# Editing a minibinder against Sphingomonas aerolata alpha-L-fucosidase

The target sequence, from the alpha-L-fucosidase of Sphingomonas aerolata and possibly a single domain of it: MLKGINALPWQTDTSNGDWFFNDRHPYKTTSQIVTMLADIVSKNGNMLLNVVMYPDGSLPPESETLLAELAPWMAVNAPAIHGTRPWKIFGEGPTETAAGMFSEKADYTPRDIRFTTKKDQLFAITLGEPAGTVAIAALALGNPHEPRAVRAVRLLGHRGPIRFRQTGQALVIDVPATLPTRHASAFRIDFA

The starting minibinder, 94 residues long: SDVFELDDGIYLTIKELGPNVLLIKLSSKDGKDPLFSTLQIALGNVNPDDDDKNFPRIMAINDKDKSYPLAIDPKKKTVKRLDSDNKEIKKVSS

Co-folded model of the target and the binder:
């Protein structure tokens, strides 16, 4: 699929636990929820997340963990998610996903990238915790999407600039030794 | 909180905890017996003031063998029964 981005906004429903009251399913991890969210938003979708509770309104341990981990991730990374639009392409990477559909069973890696845009900013979200370098082929010099050179790279939650080089094959980003958030990282790309 | 009577003695309570966050509870015995709770979070590009981004929240709430398929409109703060030809449920309190 050349595009894989839905032209109209869409929403998908998911739960961190049971799909239906009487069914038992393993709980999704925070990393699964966050990477699904990035994939959905890059394709013009929204996630309606149901967080499992006991009938009396108290939380099982898995739901407490999800909320405790999701909140700080969103506090840092919301700029790459909320109020954003799809870019010209949704992403790149080695993990195959069906165009126009999300998958709860995708086993993403940090080499899987998803794009969102807000005004003049482009966000590249890794679907995992990167280390060493990140290479983004879609942002190579001479790419068909953006003729402007990359002027700066930032990492949401990280103080200071991020080292990078733009080659004919990829934008190559040096990843800091310590990541500001778990699960997924959002790089902000500024153009000349 | 908004309260809706779904059935005789069966109440749905919806509390808005934030712009994209609802606490949803089902109770019986005039609110004294909790049956179900969920925290529902809309993530992504939702905006109640933009019709293209104001998505209804579809859910089925179970009580034993009975299911209540609902559509909740977060902008209008209304509830419809999907198994009753989308009948809008009258709010009984706020």
């Amino acid at each position: 699929m050349l595009k894989g981005i839905n032209a109209l906004p869409w929403q998908t429903d998911t739960s961190n636990g049971d799909w239906f009251f009487n069914d038992r399913h393993p709980y999704k991890t925070t990393s699964q929820i966050v990477t699904m969210l990035a994939d959905i938003v890059s394709k013009n979708g929204n996630m309606l997340l149901n967080v499992v509770m006991y009938p009396d309104g108290s939380l099982p341990p898995e739901s407490e963990t999800l909320l405790a981990e999701l909140a700080p991730w969103m506090a840092v990374n919301a700029p790459a998610i909320h109020g954003t639009r799809p870019w010209k392409i949704f992403g790149e990477g080695p993990t195959e996903t069906a165009a126009g559909m999300f998958s709860e069973k995708a086993d993403y890696t940090p080499r899987d990238i998803r794009f969102t845009t807000k005004k003049d900013q482009l966000f590249a979200i890794t679907l995992g915790e990167p280390a060493g370098t990140v290479a983004i082929a879609a942002l190579a010099l001479g790419n068909p999407h953006e003729p402007r050179a990359v002027r700066a790279v930032r990492l949401l939650g990280h103080r200071g600039p991020i080292r990078f080089r733009q080659t004919g094959q990829a934008l190559v980003i040096d990843v800091p030794a310590t990541l500001p958030t778990r699960h997924a990282s959002a790089f902000r790309i500024d153009f000349a | 909180s908004d309260v809706f009577e779904l059935d005789d003695g069966i109440y749905l309570t919806i509390k808005e905890l934030g712009p994209n966050v609802l606490l949803i509870k089902l109770s019986s015995k005039d609110g004294k017996d909790p049956l179900f709770s969920t925290l529902q979070i809309a993530l992504g590009n939702v905006n109640p003031d933009d019709d293209d981004k104001n998505f209804p929240r579809i859910m089925a709430i179970n009580d034993k063998d009975k299911s209540y398929p609902l559509a909740i409109d977060p902008k209008k703060k209304t509830v419809k029964r999907l198994d009753s030809d989308n009948k809008e449920i009258k709010k009984v309190s706020s």

The site centres on a target strand running from Asn46 to Val51, flanked by helices and loops. The binder lays its fourth strand and the following loop alongside it, with Leu39, Ile41 and Leu43 making main-chain hydrogen bonds to target Val51, Leu49 and Met47, respectively. All structures and outcomes here are model predictions, and none has been checked by experiment.

Each round edits the incumbent, the best design so far.

## Round 1: S37I

Once S37I is introduced, the design is predicted to become a far weaker binder. Binder Ser37, on the fourth strand, rests against target Met53 and hydrogen-bonds to the backbone of target Pro55. With isoleucine, the complex cannot be modelled reliably. Losing the hydroxyl and adding branched bulk could both contribute. Serine stays.

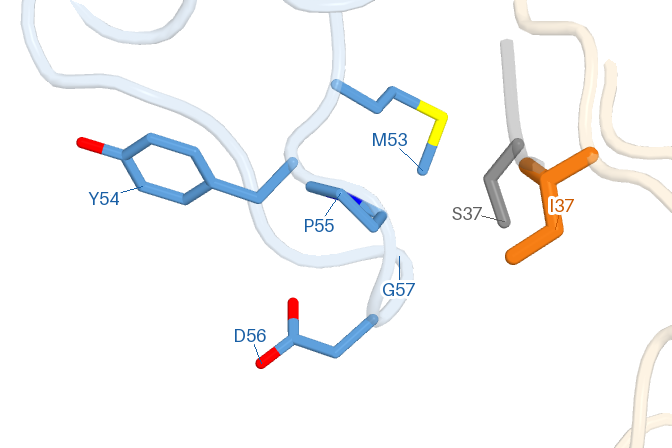
S37I beside target Met53, Pro55 and Gly57, with the old side chain gray, the new one orange and target residues blue. These views use one predicted model apiece and draw its polar contacts as dashes; the discussion ignores those that don't recur across predictions.

## Round 2: N45A and N62D

Judged against the incumbent, the N45A and N62D variant has a looser predicted hold, and is dropped. Binder Ala45 keeps the loop's main-chain bond to target Asn46, but only leans on target Thr84, whose backbone the asparagine hydrogen-bonded. On the fifth strand, Asp62 gives up a faint contact with target Phe20. Binder Pro56 and Arg57 also lose contacts, while Phe36 and Ile41 gain some. The missing amide at 45 is a plausible cause, but the edits cannot be separated.

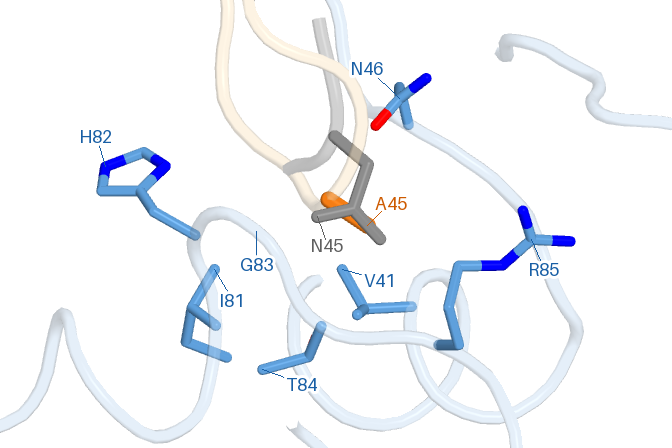
N45A with target Asn46 and Ile81 through Arg85.

## Round 3: M59K

Predicted binding after M59K is worse than the incumbent's. Binder Met59, on the fifth strand, only grazes target Asn50, and the lysine approaches target Asp13 without forming a salt bridge. Binder Phe36 picks up target Phe20, but Phe55, Pro56 and Arg57 lose contacts with target Pro9, Gln11 and Leu48, respectively. The cost therefore seems indirect, and methionine is retained.

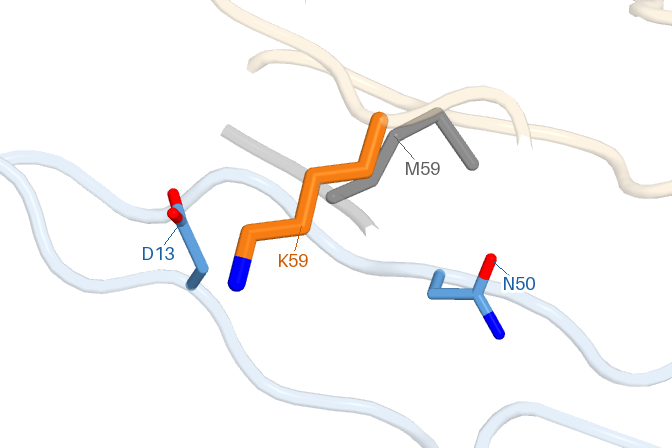
M59K near target Asp13 and Asn50.

## Round 4: N45S and F55Y

With N45S and F55Y in place, the design is expected to bind neither more tightly nor more weakly. Binder Ser45 only brushes target Asn46 and Thr84, where Asn45 made hydrogen bonds. Further along the binder loop, Tyr55 keeps phenylalanine's contact with target Pro9 but not with Gln11. Binder Phe36 again settles on target Phe20, though it is unclear what offsets the losses. Neither edit is kept.

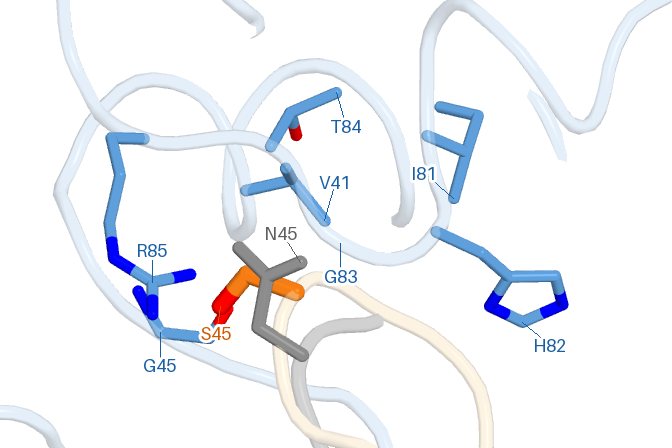
N45S facing target Gly45 and Ile81 through Arg85.

## Round 5: L39K

Against the incumbent, the L39K variant's computed grip is far looser. Binder Leu39 pairs its backbone with target Val51 and sets its side chain against Leu67 on a target helix. The lysine variant finds no dependable docking position, probably because a charge is costly to bury in this hydrophobic patch. The edit is rejected.

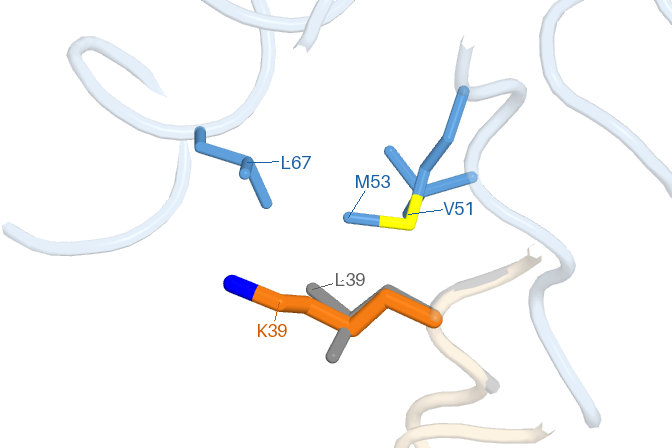
L39K among target Val51, Met53 and Leu67.

## Round 6: V46L

Binding after V46L is predicted to be far worse, so the incumbent stands. Binder Val46, in the loop, sits against target Asn46. Leucine adds just one carbon and moves the branch point outward, yet the binder's placement becomes uncertain. Its shape may fit poorly against this polar neighbour.

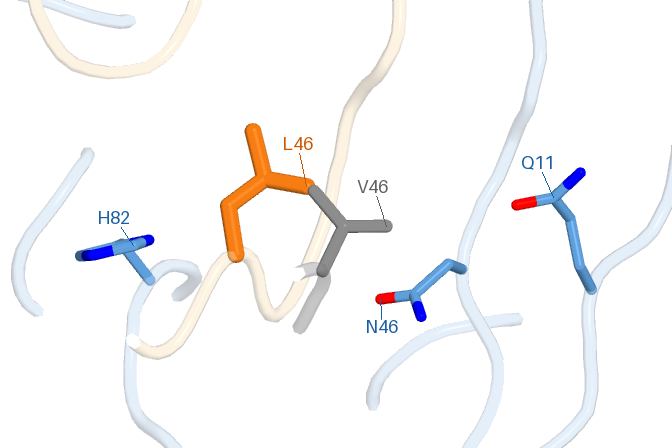
V46L near target Gln11, Asn46 and His82.

## Round 7: L35A

Introducing L35A gives a much weaker binder in the prediction. Binder Leu35, early in the fourth strand, makes only glancing contact with target Pro55, yet with alanine no trustworthy complex emerges. The contacts do not explain this, although the leucine might support the binder's own fold. It stays.

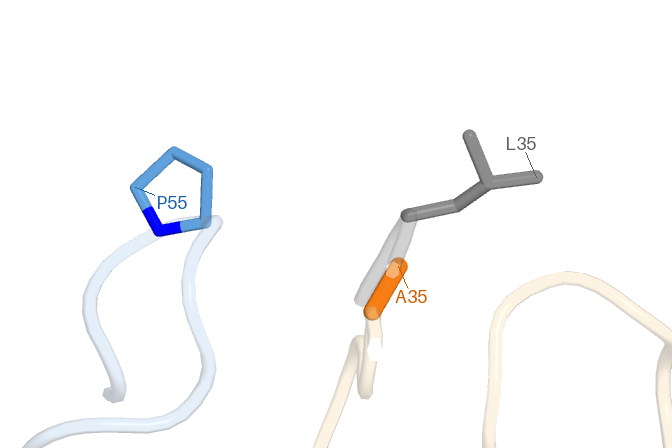
L35A next to target Pro55.

## Round 8: I41Y and R57M

Compared with the incumbent, the I41Y and R57M variant has a far looser modelled hold. Binder Ile41 pairs with target Leu49 in the middle of the joined strands, and Arg57, on the fifth strand, lies against target Leu48. The variant has no convincing bound arrangement. A bulky tyrosine could push the strands apart, but either edit may be responsible, and both are discarded.

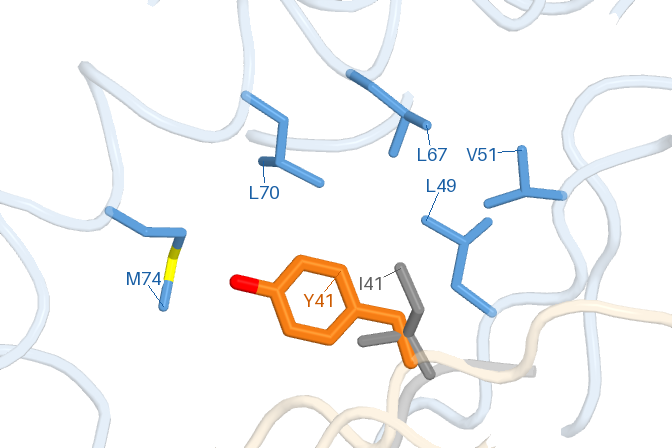
I41Y with target Leu49, Val51, Leu67, Leu70 and Met74.

## Round 9: F36V

Computed binding after F36V is on par with the incumbent's. At this fourth-strand position, phenylalanine and valine alike merely skim target Pro55. The ring appears dispensable, but removing it gains nothing, so the starting design remains the incumbent.

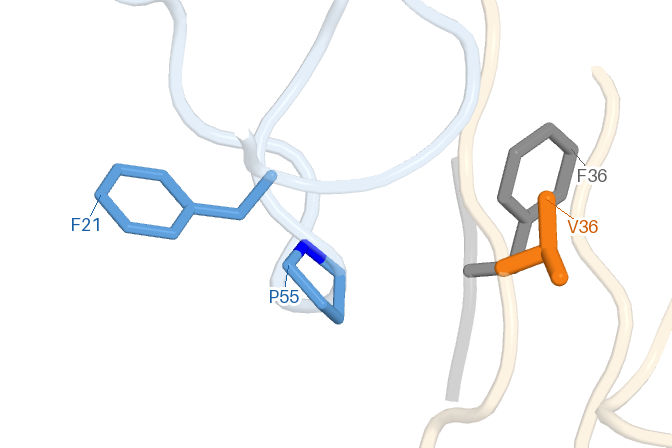
F36V near target Phe21 and Pro55.

## Round 10: N45F

Once N45F is made, predicted binding becomes far weaker. Binder Asn45 bonds to target Asn46 through its main chain and to the target Thr84 backbone through its side chain. Phenylalanine does neither and hardly engages the surface, while binder Pro56 loses its bond to target Gln11. A large nonpolar ring seems a poor partner for these backbone groups, and asparagine stays.

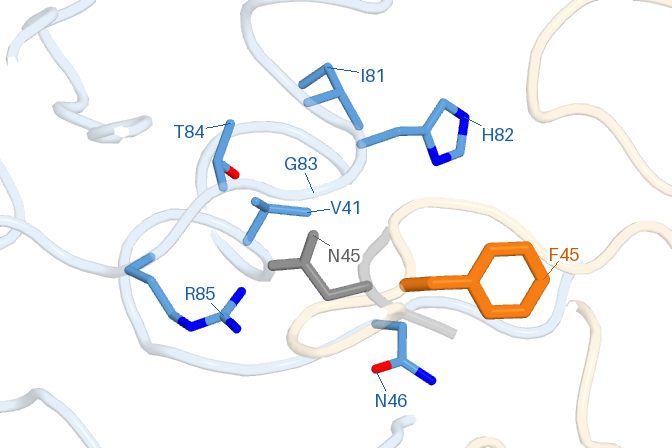
N45F beside target Asn46, His82, Gly83 and Thr84.

## Round 11: K53R

Judged against the incumbent, the K53R variant's predicted hold is firmer. Binder Lys53, in the loop, has no lasting contact with the target. Arginine lies against target Pro9 and Arg85 and hydrogen-bonds to target Asn44, and binder Asn45 gains a bond to the target Ile81 backbone.

This brings two positive charges close together. Arginine's flat guanidinium group spreads its charge and can both stack and donate hydrogen bonds, which may outweigh the repulsion. K53R is carried forward.

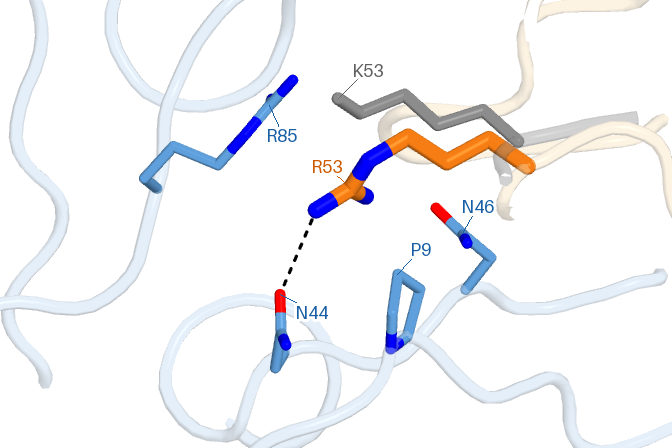
K53R among target Pro9, Asn44, Asn46 and Arg85.

## Round 12: G18A and V46Q

Modelled binding after G18A and V46Q is better than the incumbent's. Binder position 18, on the second strand, makes no consistent target contact before or after. Binder Gln46 trades valine's packing against target Asn46 for a hydrogen bond from its own main chain, and binder Phe55 now rests on that asparagine.

Since leucine fared so badly at 46, a polar, more flexible side chain may let the loop settle. Alanine could also stabilise the second strand, so neither edit earns sole credit. Both join K53R in the incumbent.

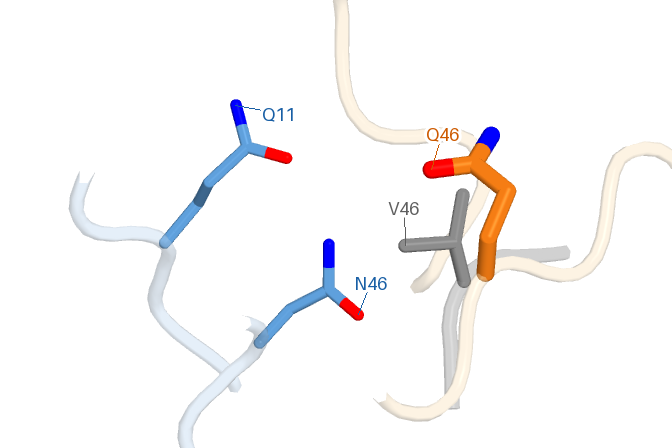
V46Q beside target Gln11 and Asn46.

## Round 13: R53D

With R53D introduced, the design is expected to bind far more weakly. Binder Asp53 loses arginine's contacts with target Pro9 and Asn44 and scarcely reaches target Arg85. Binder Asn45 also loses bonds to target Ile81 and Gly83, and Phe55 leaves target Asn46, despite new loop contacts with target His82 and Thr84. An acid opposite an arginine looks attractive, but reach and shape apparently matter more here. Arg53 stays.

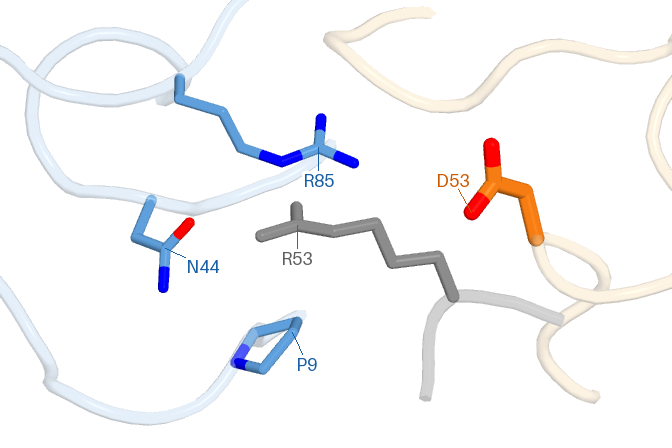
R53D with target Pro9, Asn44 and Arg85.

## Round 14: T38S and Q40K

Relative to the incumbent, the T38S and Q40K variant's computed hold is far looser. Both fourth-strand positions still hydrogen-bond to target Asn50. However, Ser38 lacks threonine's bond to the target Val51 backbone, and Lys40 leans on Asn50 where glutamine covered target Leu48. Binder Asn45, Gln46 and Pro56 lose hydrogen bonds too, suggesting that the disturbance spreads into the loop. Neither edit can be singled out, and both are dropped.

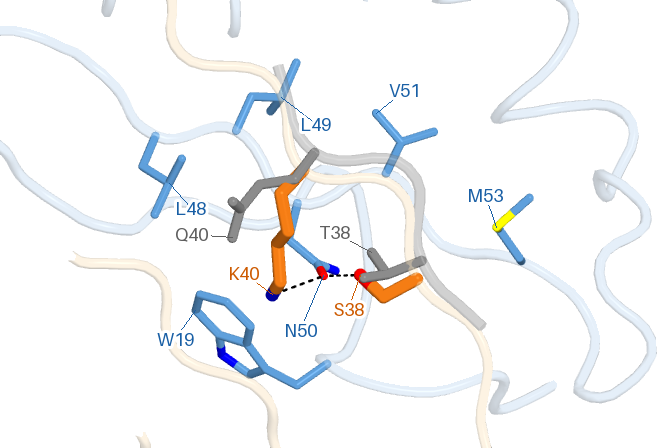
T38S and Q40K with target Trp19, Leu48 through Val51, and Met53.

## Round 15: N45S

Binding after N45S alone is predicted to be worse than the incumbent's. Binder Asn45 by now bonds to the backbones of target Ile81, Gly83 and Thr84. Serine keeps the main-chain link to target Asn46 but turns its hydroxyl to that same residue, probably being too short to replace the amide.

Binder Gln46 gains contacts with target Gln11 and Asn46, and binder Asp50 forms a salt bridge with target Arg85, evidently without making up the difference. The neutral result in round 4 may reflect the accompanying F55Y or the less engaged asparagine of the starting design. Asn45 is retained.

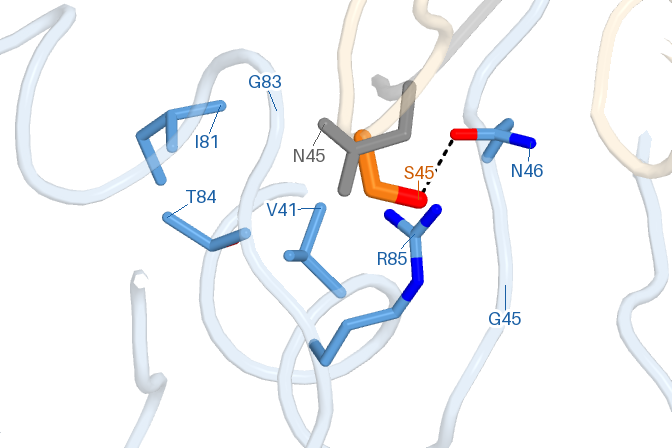
N45S near target Asn46, Ile81, Gly83 and Thr84.

## Round 16: R57F

Once R57F is introduced, the design is predicted to become a tighter binder. From the binder's fifth strand, arginine and phenylalanine both contact target Leu48, and binder Asn45 now also presses against target Gly83. With so little change in contacts, the likely explanation is that a nonpolar ring suits leucine better than a charged side chain does. The edit is kept.

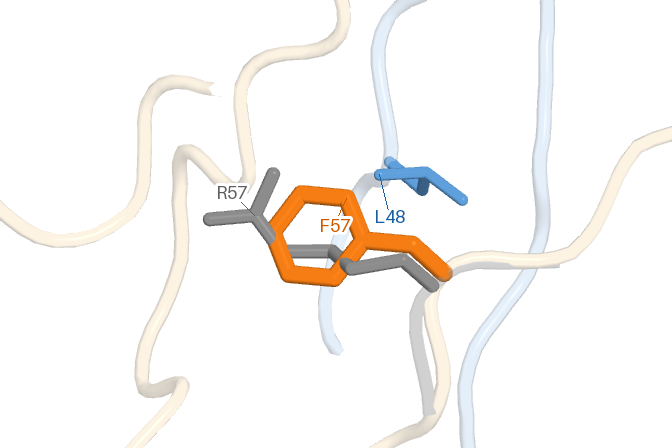
R57F against target Leu48.

## The final design and what the target asks of a binder

The best design carries G18A, V46Q, K53R and R57F. It is predicted to bind far better than the start, with a confidently modelled interface.

Its sequence: SDVFELDDGIYLTIKELAPNVLLIKLSSKDGKDPLFSTLQIALGNQNPDDDDRNFPFIMAINDKDKSYPLAIDPKKKTVKRLDSDNKEIKKVSS

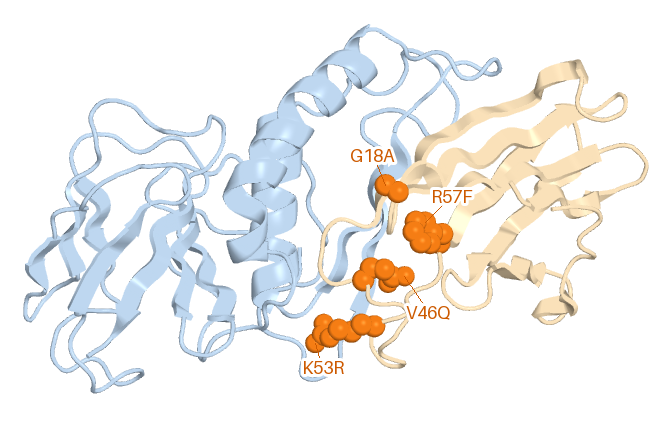
The final complex, with the target pale blue, the binder pale orange and side chains that differ from the start as orange spheres.

The predictions favor a binder that pairs its backbone with the target strand through positions 39, 41 and 43. Hydrophobic side chains accompany that pairing, with binder Leu39 against target Val51 and Leu67, and binder Leu43 against target Leu37, Met47 and Leu49. Binder position 37 suits a small hydrogen-bonding residue. Thr38, Gln40 and Ile41 are best retained, though each was changed only alongside another edit.

Beyond the strand, the models prefer asparagine at binder position 45 to engage the target backbone, arginine at 53 to reach target Pro9, Asn44 and Arg85, and phenylalanine at 57 over target Leu48. Binder Phe55 adds packing around target Pro9 to Gln11, and Gln46 is favored at least in company with Ala18.

On the binder, the predictions argue against branched bulk at 37, lysine at 39 or 59, an aromatic ring at 45, leucine at 46 and a short acid at 53. They also discourage trimming Leu35, which appears to matter despite hardly meeting the target.